The target was a dehydrogenase from an unclassified Pseudomonas.

Target sequence: MNMPTQLQAYAAAQALVDALDRRDTDTLQQGFCISDAVLEEVYQALDDSFDPGSRLSLAPVALAFAERGGQRRFIDLYQQNDQAVALDCVLFADGQPSETAVYLALHQVDGQWLAHYKYIGH

Starting minibinder: SLNEKRPLTPEEREEVERLFGLFIRENSPNMPPYSLKDIGERIQQLAREGYFEQAISLIERFL

Predicted starting complex, target first:
């Protein structure tokens, strides 16, 4: 299996997190394969984790993949199995890292890396 | 008081335990330890609370 570059992974994750930030239901459902029931879970997790009006983002790209001296990397890119690439992304709120992360699978379709939502939590 | 929690049936518990073993086996070689722990703890919490379908669904997202 080919692995995405960090920049390809960052771009795919950024598209998802931007849609989460805007609560863009159509993009989340159509672009990231999130069902109605799962989207309800997602929005509840965001409401539980962040104050209303918080702006969600990824870590700045320069810091996203860096080792942090035994602390969780802001973004972890790894091969989950021989068929799946995974991306674990700490969510930033108003420019600060939070205790909440989004967990993604990455798949290549027609030469492009696309993210699929798996889980949001700690 | 009313107890709304529903323990898993023996059959449900066995299936969750089987799938949790697969989750650990398939993800432990490559998944960062923090993520494996966090997701694993959430799966087990759902099972303890009697949320069988949610526990299974969460495991399957990582298989």

All structures, and all judgments of whether an edit strengthened, weakened or preserved binding, were computed rather than measured.

## Variant 1

Against the starting design, N3Y/D38K/R42K was predicted to bind tighter. On binder helix 2, Lys38 lost the hydrogen bond from Asp38 to the target's His122 backbone, and Lys42 only grazed target Tyr119, where arginine had packed. Loop position 3 made no steady contact before or after. The contacts did not explain the gain, but this variant became the template for further edits.

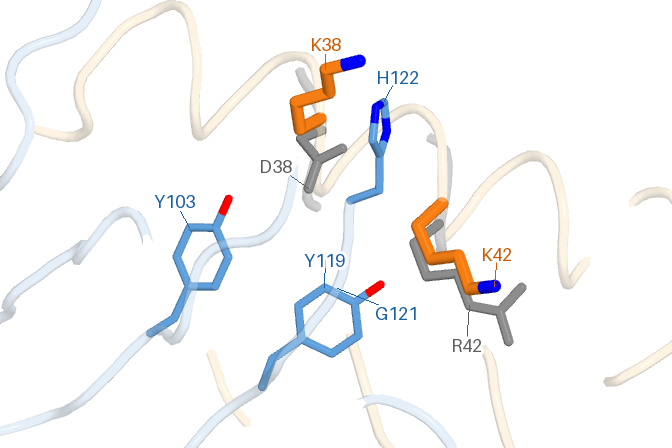
D38K/R42K near target Tyr103, Tyr119 and His122, with old side chains gray, new ones orange and target residues blue. These views use one predicted model apiece and draw its polar contacts as dashes; some don't hold up in repeat predictions, and the text doesn't count them.

## Variant 2

The P32G/R61E/F62H edits severely compromised predicted affinity. In the template, loop residue Pro32 lay against target Asp76 and Tyr78. On helix 3, Arg61 formed a salt bridge with target Glu41, and Phe62 contacted target Tyr103, Lys118 and Tyr119. The variant could not be placed reliably, so charge reversal, loop flexibility and lost hydrophobic packing all remained possible causes.

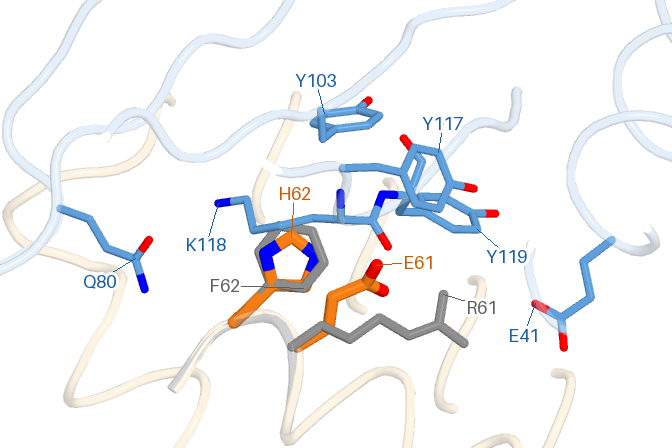
R61E/F62H overlaid on the template's pose, near target Glu41, Tyr103, Lys118 and Tyr119.

## Variant 3

What I39V/Q54R/E60K produced was tighter predicted binding. On helix 2, Val39 contacted target Tyr103 and Tyr119, whereas the template's isoleucine met only Tyr103. On helix 3, Arg54 newly brushed target Glu41, and position 60 still had no steady contact. Better fit or charge attraction may have helped, and all three edits entered the template.

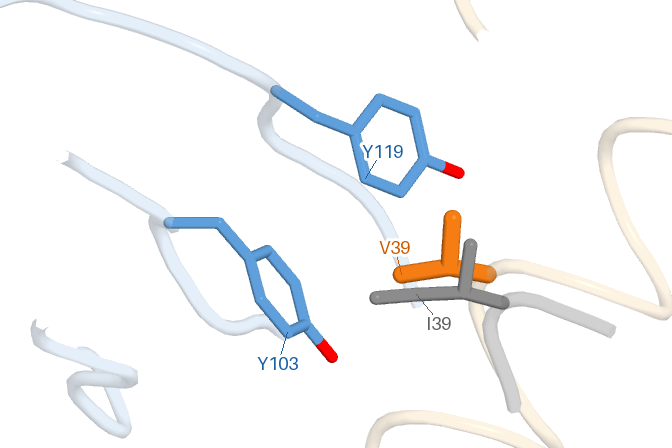
I39V beside target Tyr103 and Tyr119.

## Variant 4

In our screen, P32A/K38I/L63A was predicted to weaken binding greatly. No reliable bound arrangement emerged. Binder Lys38 and Leu63 had only skimmed the target, so losing the rigid Pro32 ring against target Asp76 and Tyr78 was a plausible cause, though not isolated.

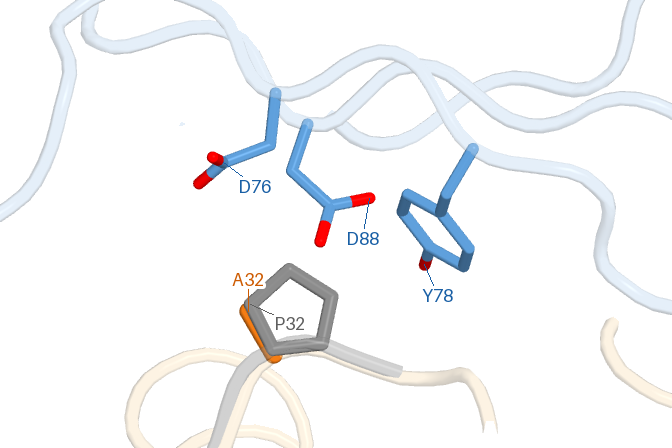
P32A overlaid on the template's pose, near target Asp76 and Tyr78.

## Variant 5

For this binder, N30H/L58Y/F62I strongly hindered modelled binding. The template's Asn30 had hydrogen-bonded to the target's Gln79 backbone, while Leu58 and Phe62 both rested on target Tyr119. Reshaping that hydrophobic pair may have spoiled the fit, but the variant's placement was too uncertain to tell.

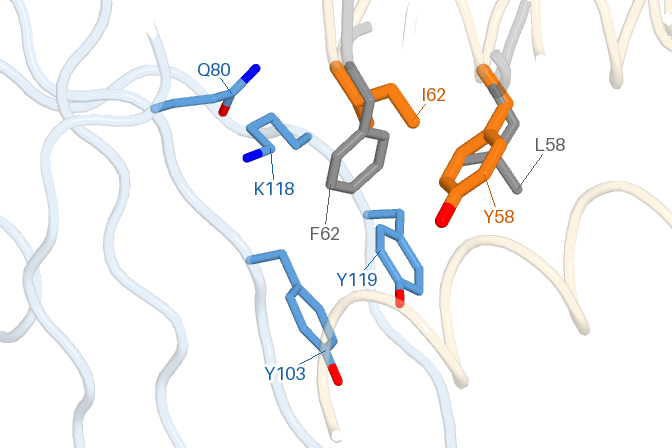
L58Y/F62I with target Tyr103, Lys118 and Tyr119.

## Variant 6

Compared with the template, Y3N/P7E/K42R was predicted to bind about equally and was not adopted. Binder Tyr3, which by now lay against target Ala37 and Glu41, gave way to an asparagine that hydrogen-bonded to target Glu40, perhaps an even trade. Binder Arg42 kept the contact with target Tyr119, and loop position 7 stayed out of steady contact.

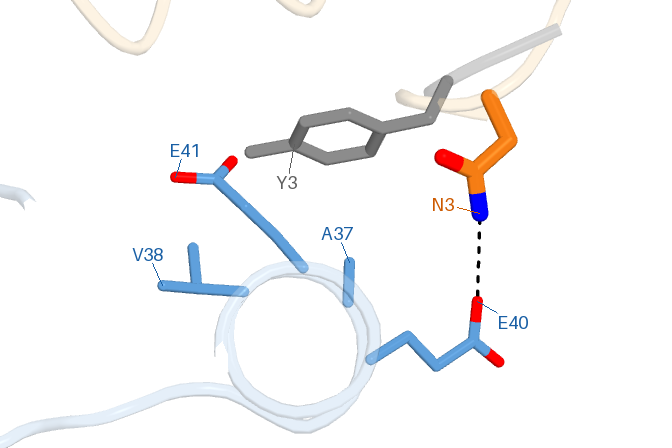
Y3N near target Ala37, Glu40 and Glu41.

## Variant 7

The Y34W/S35K/K42W edits sharply reduced predicted affinity. On binder helix 2, Ser35 had hydrogen-bonded to target Arg72 and Asp88. Lysine formed salt bridges with target Asp76 and Asp88 but brought its positive charge near Arg72. Both tryptophans kept their predecessors' contacts, while binder Pro32 and Val39 lost some packing. Repulsion or crowding may have outweighed the new salt bridges.

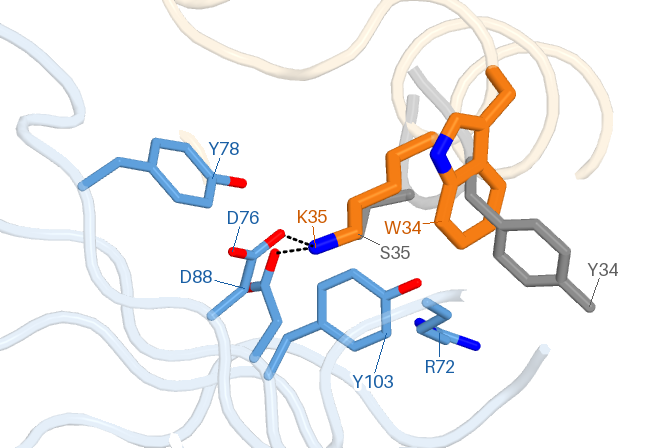
Y34W/S35K near target Arg72, Asp76 and Asp88.

## Variant 8

S35T/K38Q/R61D produced much weaker computed binding. Binder Asp61 lost arginine's salt bridge to target Glu41 and its hydrogen bond to the target's Lys118 backbone. Binder Thr35 bonded to target Asp88 but no longer Arg72, and Gln38 settled against target His122. The lost polar bonds probably mattered, as an acid cannot replace arginine opposite glutamate.

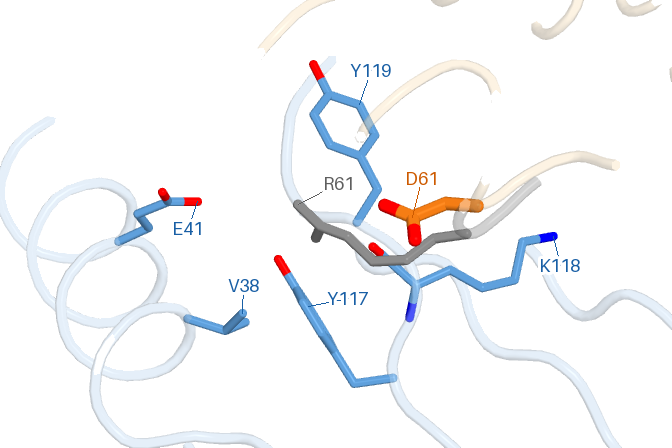
R61D near target Glu41 and Lys118.

## Variant 9

K42V/R61W/F62M was predicted to weaken binding substantially. Binder Trp61 still leaned on target Lys118 but made neither of arginine's polar interactions. Target Tyr119 kept its contact with binder position 42 but lost those with positions 39 and 62. Either the polar or the packing losses could have contributed.

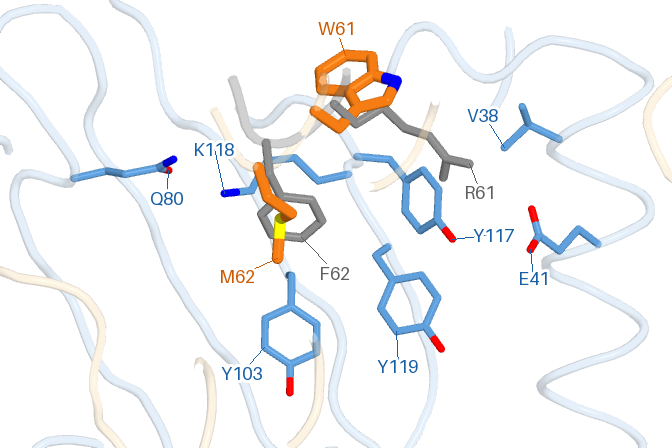
R61W/F62M near target Glu41, Tyr103, Lys118 and Tyr119.

## Variant 10

In this binder, Y3F/S35F/L63M greatly hindered predicted binding. Phe35 replaced serine's hydrogen bonds with packing against target Arg72, Asp88 and Tyr103, plausibly covering charged groups without satisfying them. Binder Phe3 contacted target Glu40 and Glu41, and Met63 gained a backbone hydrogen bond to target Asn81, evidently without compensating.

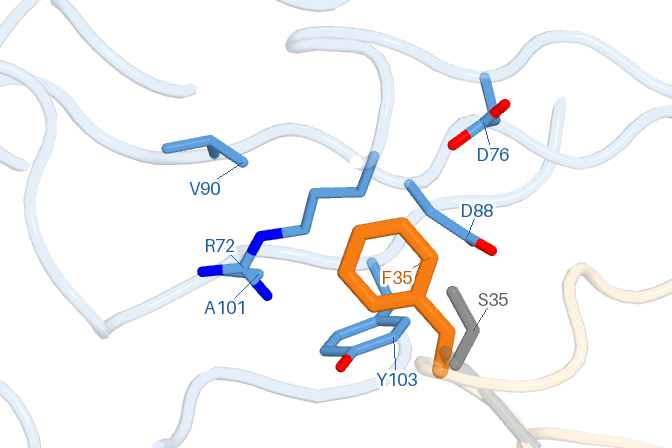
S35F among target Arg72, Asp88 and Tyr103.

## Variant 11

Relative to the template, R61K/F62M/L63F was expected to bind more weakly. Binder Lys61 kept the positive charge yet lost the bonds to target Glu41 and the Lys118 backbone, suggesting that arginine's reach and multiple hydrogen-bond donors mattered. However, Met62 also lost contact with target Tyr103 and Tyr119, so the causes were inseparable. Binder position 63 remained peripheral.

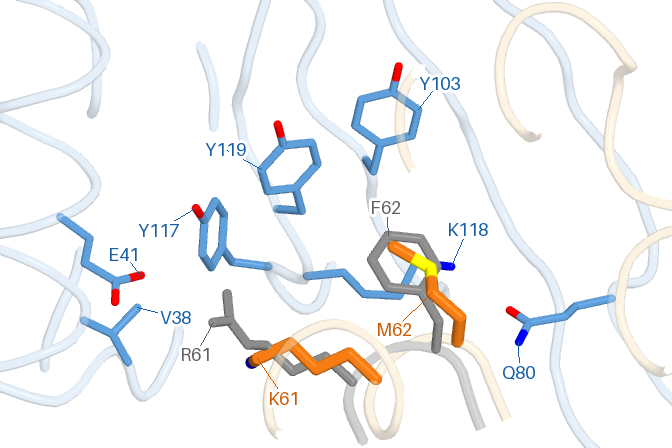
R61K/F62M near target Glu41, Tyr103, Lys118 and Tyr119.

## Variant 12

The Y3N/K38R/I56M edits essentially spared predicted affinity, and the template was retained. Binder Arg38 regained a hydrogen bond to the target's His122 backbone, while Asn3 gave up tyrosine's packing and only grazed target Glu40. These changes may have been minor or offsetting. Position 56 on helix 3 had no steady contact either way.

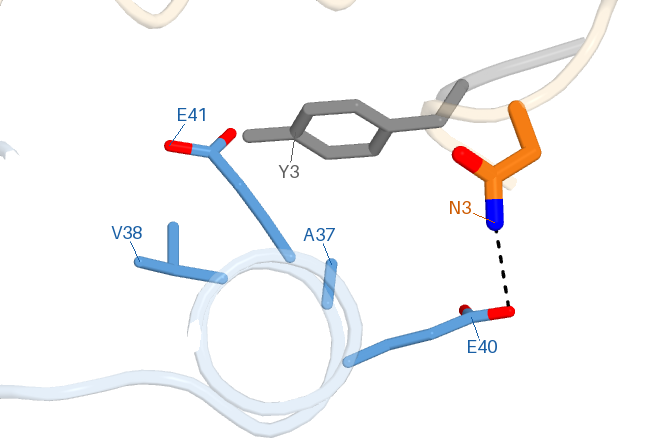
Y3N beside target Ala37, Glu40 and Glu41.

## Variant 13

What L58I/R61Y/L63N yielded was far weaker modelled binding. Binder Ile58 still met target Tyr119, and Asn63 stayed marginal. Tyr61 retained packing against target Lys118 but lost the salt bridge and hydrogen bond, the likeliest cause. Closer contact between binder Arg54 and target Glu41 did not rescue the variant.

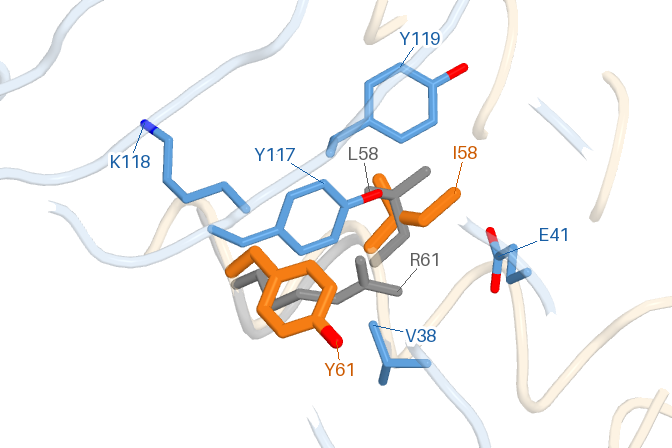
L58I/R61Y near target Glu41, Lys118 and Tyr119.

## Variant 14

In our screen, Y34F/R54K/L63Q was predicted to leave binding roughly unchanged, so the template stood. Binder Phe34 lay against target Arg72 as tyrosine had, suggesting that the hydroxyl was dispensable. Lys54 lost a glancing contact with target Glu41, and binder position 63 remained at the edge.

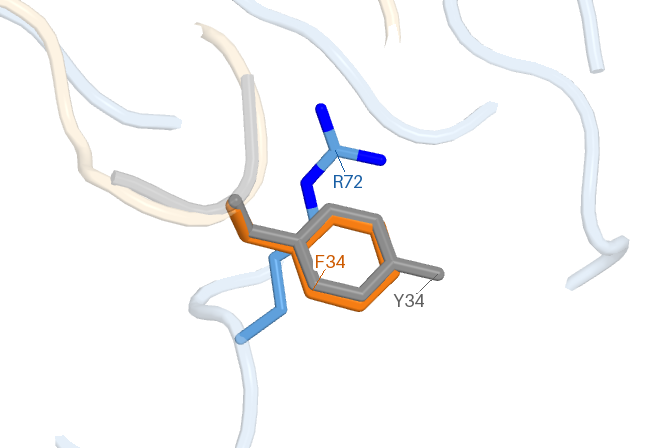
Y34F beside target Arg72.

## Variant 15

For this binder, N30S/V39L/L58K severely hindered computed binding. Ser30 kept the bond to the target's Gln79 backbone and added one to Gln80. Binder Leu39 and Lys58 kept their predecessors' partners, although Lys42 lost target Tyr119. The contacts explained little, but a charge in place of hydrophobic Leu58, or extra bulk at position 39, may have been costly.

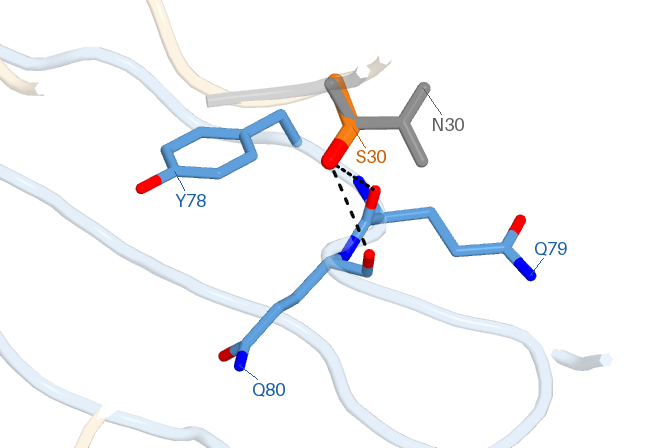
N30S near target Tyr78, Gln79 and Gln80.

## Variant 16

Versus the template, N30T/K38Y/V39Q was predicted to bind more weakly. Binder Thr30 bonded to the target backbone at Gln80 instead of Gln79, Tyr38 gained packing against target Arg72 and His122, and Gln39 added a hydrogen bond to target Tyr103. Binder Lys42 again lost target Tyr119. Polar glutamine may have suited this aromatic patch less well than valine.

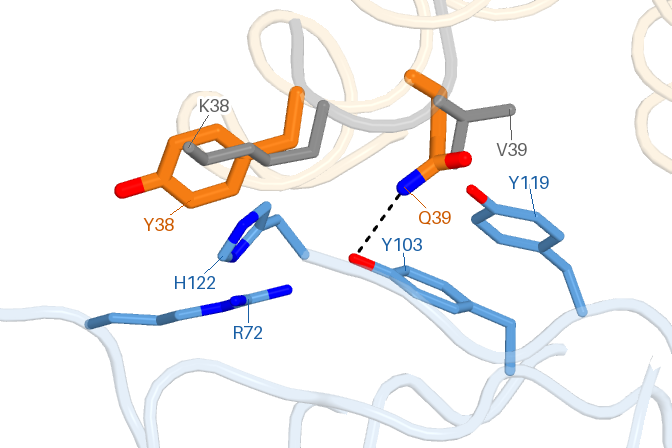
K38Y/V39Q near target Arg72, Tyr103, Tyr119 and His122.

## Variant 17

The K38F/V39M/L63K edits lowered predicted affinity. Unlike the loosely engaged lysine, binder Phe38 spread across target Tyr103, Tyr119, Gly121 and His122. Binder Met39 kept valine's partners, and Lys63 stayed marginal. The contacts did not explain the decline, though crowding was possible.

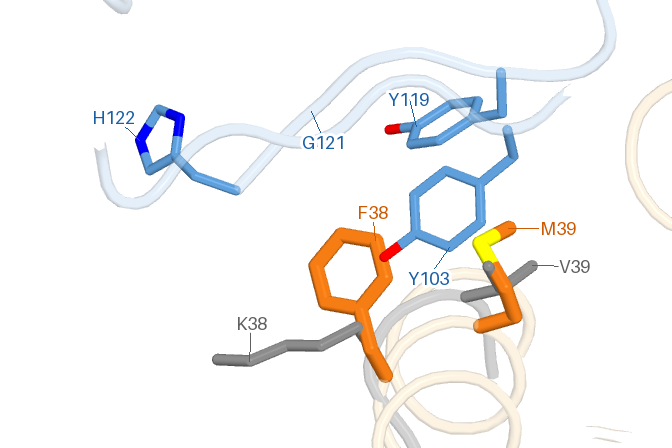
K38F/V39M near target Tyr103, Tyr119, Gly121 and His122.

## Final design and target preferences

The best design was variant 3, carrying N3Y/D38K/I39V/R42K/Q54R/E60K. It was predicted to bind far better than the starting design, with a confidently modelled interface.

Final sequence: SLYEKRPLTPEEREEVERLFGLFIRENSPNMPPYSLKKVGEKIQQLAREGYFERAISLIKRFL

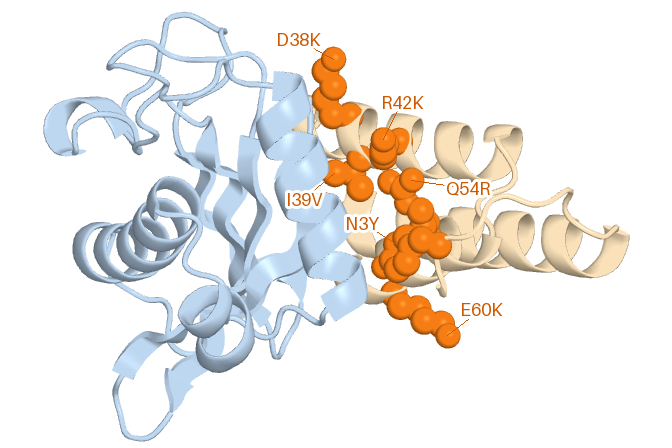
The final complex, with the target pale blue, the binder pale orange and side chains that differ from the start as orange spheres.

Because edits always came in groups, preferences at single positions remained inferences. The predictions favored arginine at binder position 61, linking target Glu41 to the Lys118 backbone, and small, polar serine at position 35, bonding to target Arg72 and Asp88. Over the target's Tyr103 and Tyr119 patch, they favored hydrophobic binder residues: compact Val39, Leu58 and aromatic Phe62, flanked by lysine or arginine at 42. They also favored keeping binder Asn30, Met31 and Pro32 along the target strand from Asp76 to Gln79, and an aromatic ring at 34 against target Arg72.

Binder positions 3, 7, 38, 54, 56 and 63 tolerated at least some change. The predictions disfavored variants that replaced Pro32, Arg61 or Phe62, enlarged Ser35 or Val39, or put a charge at 58, even when new contacts appeared.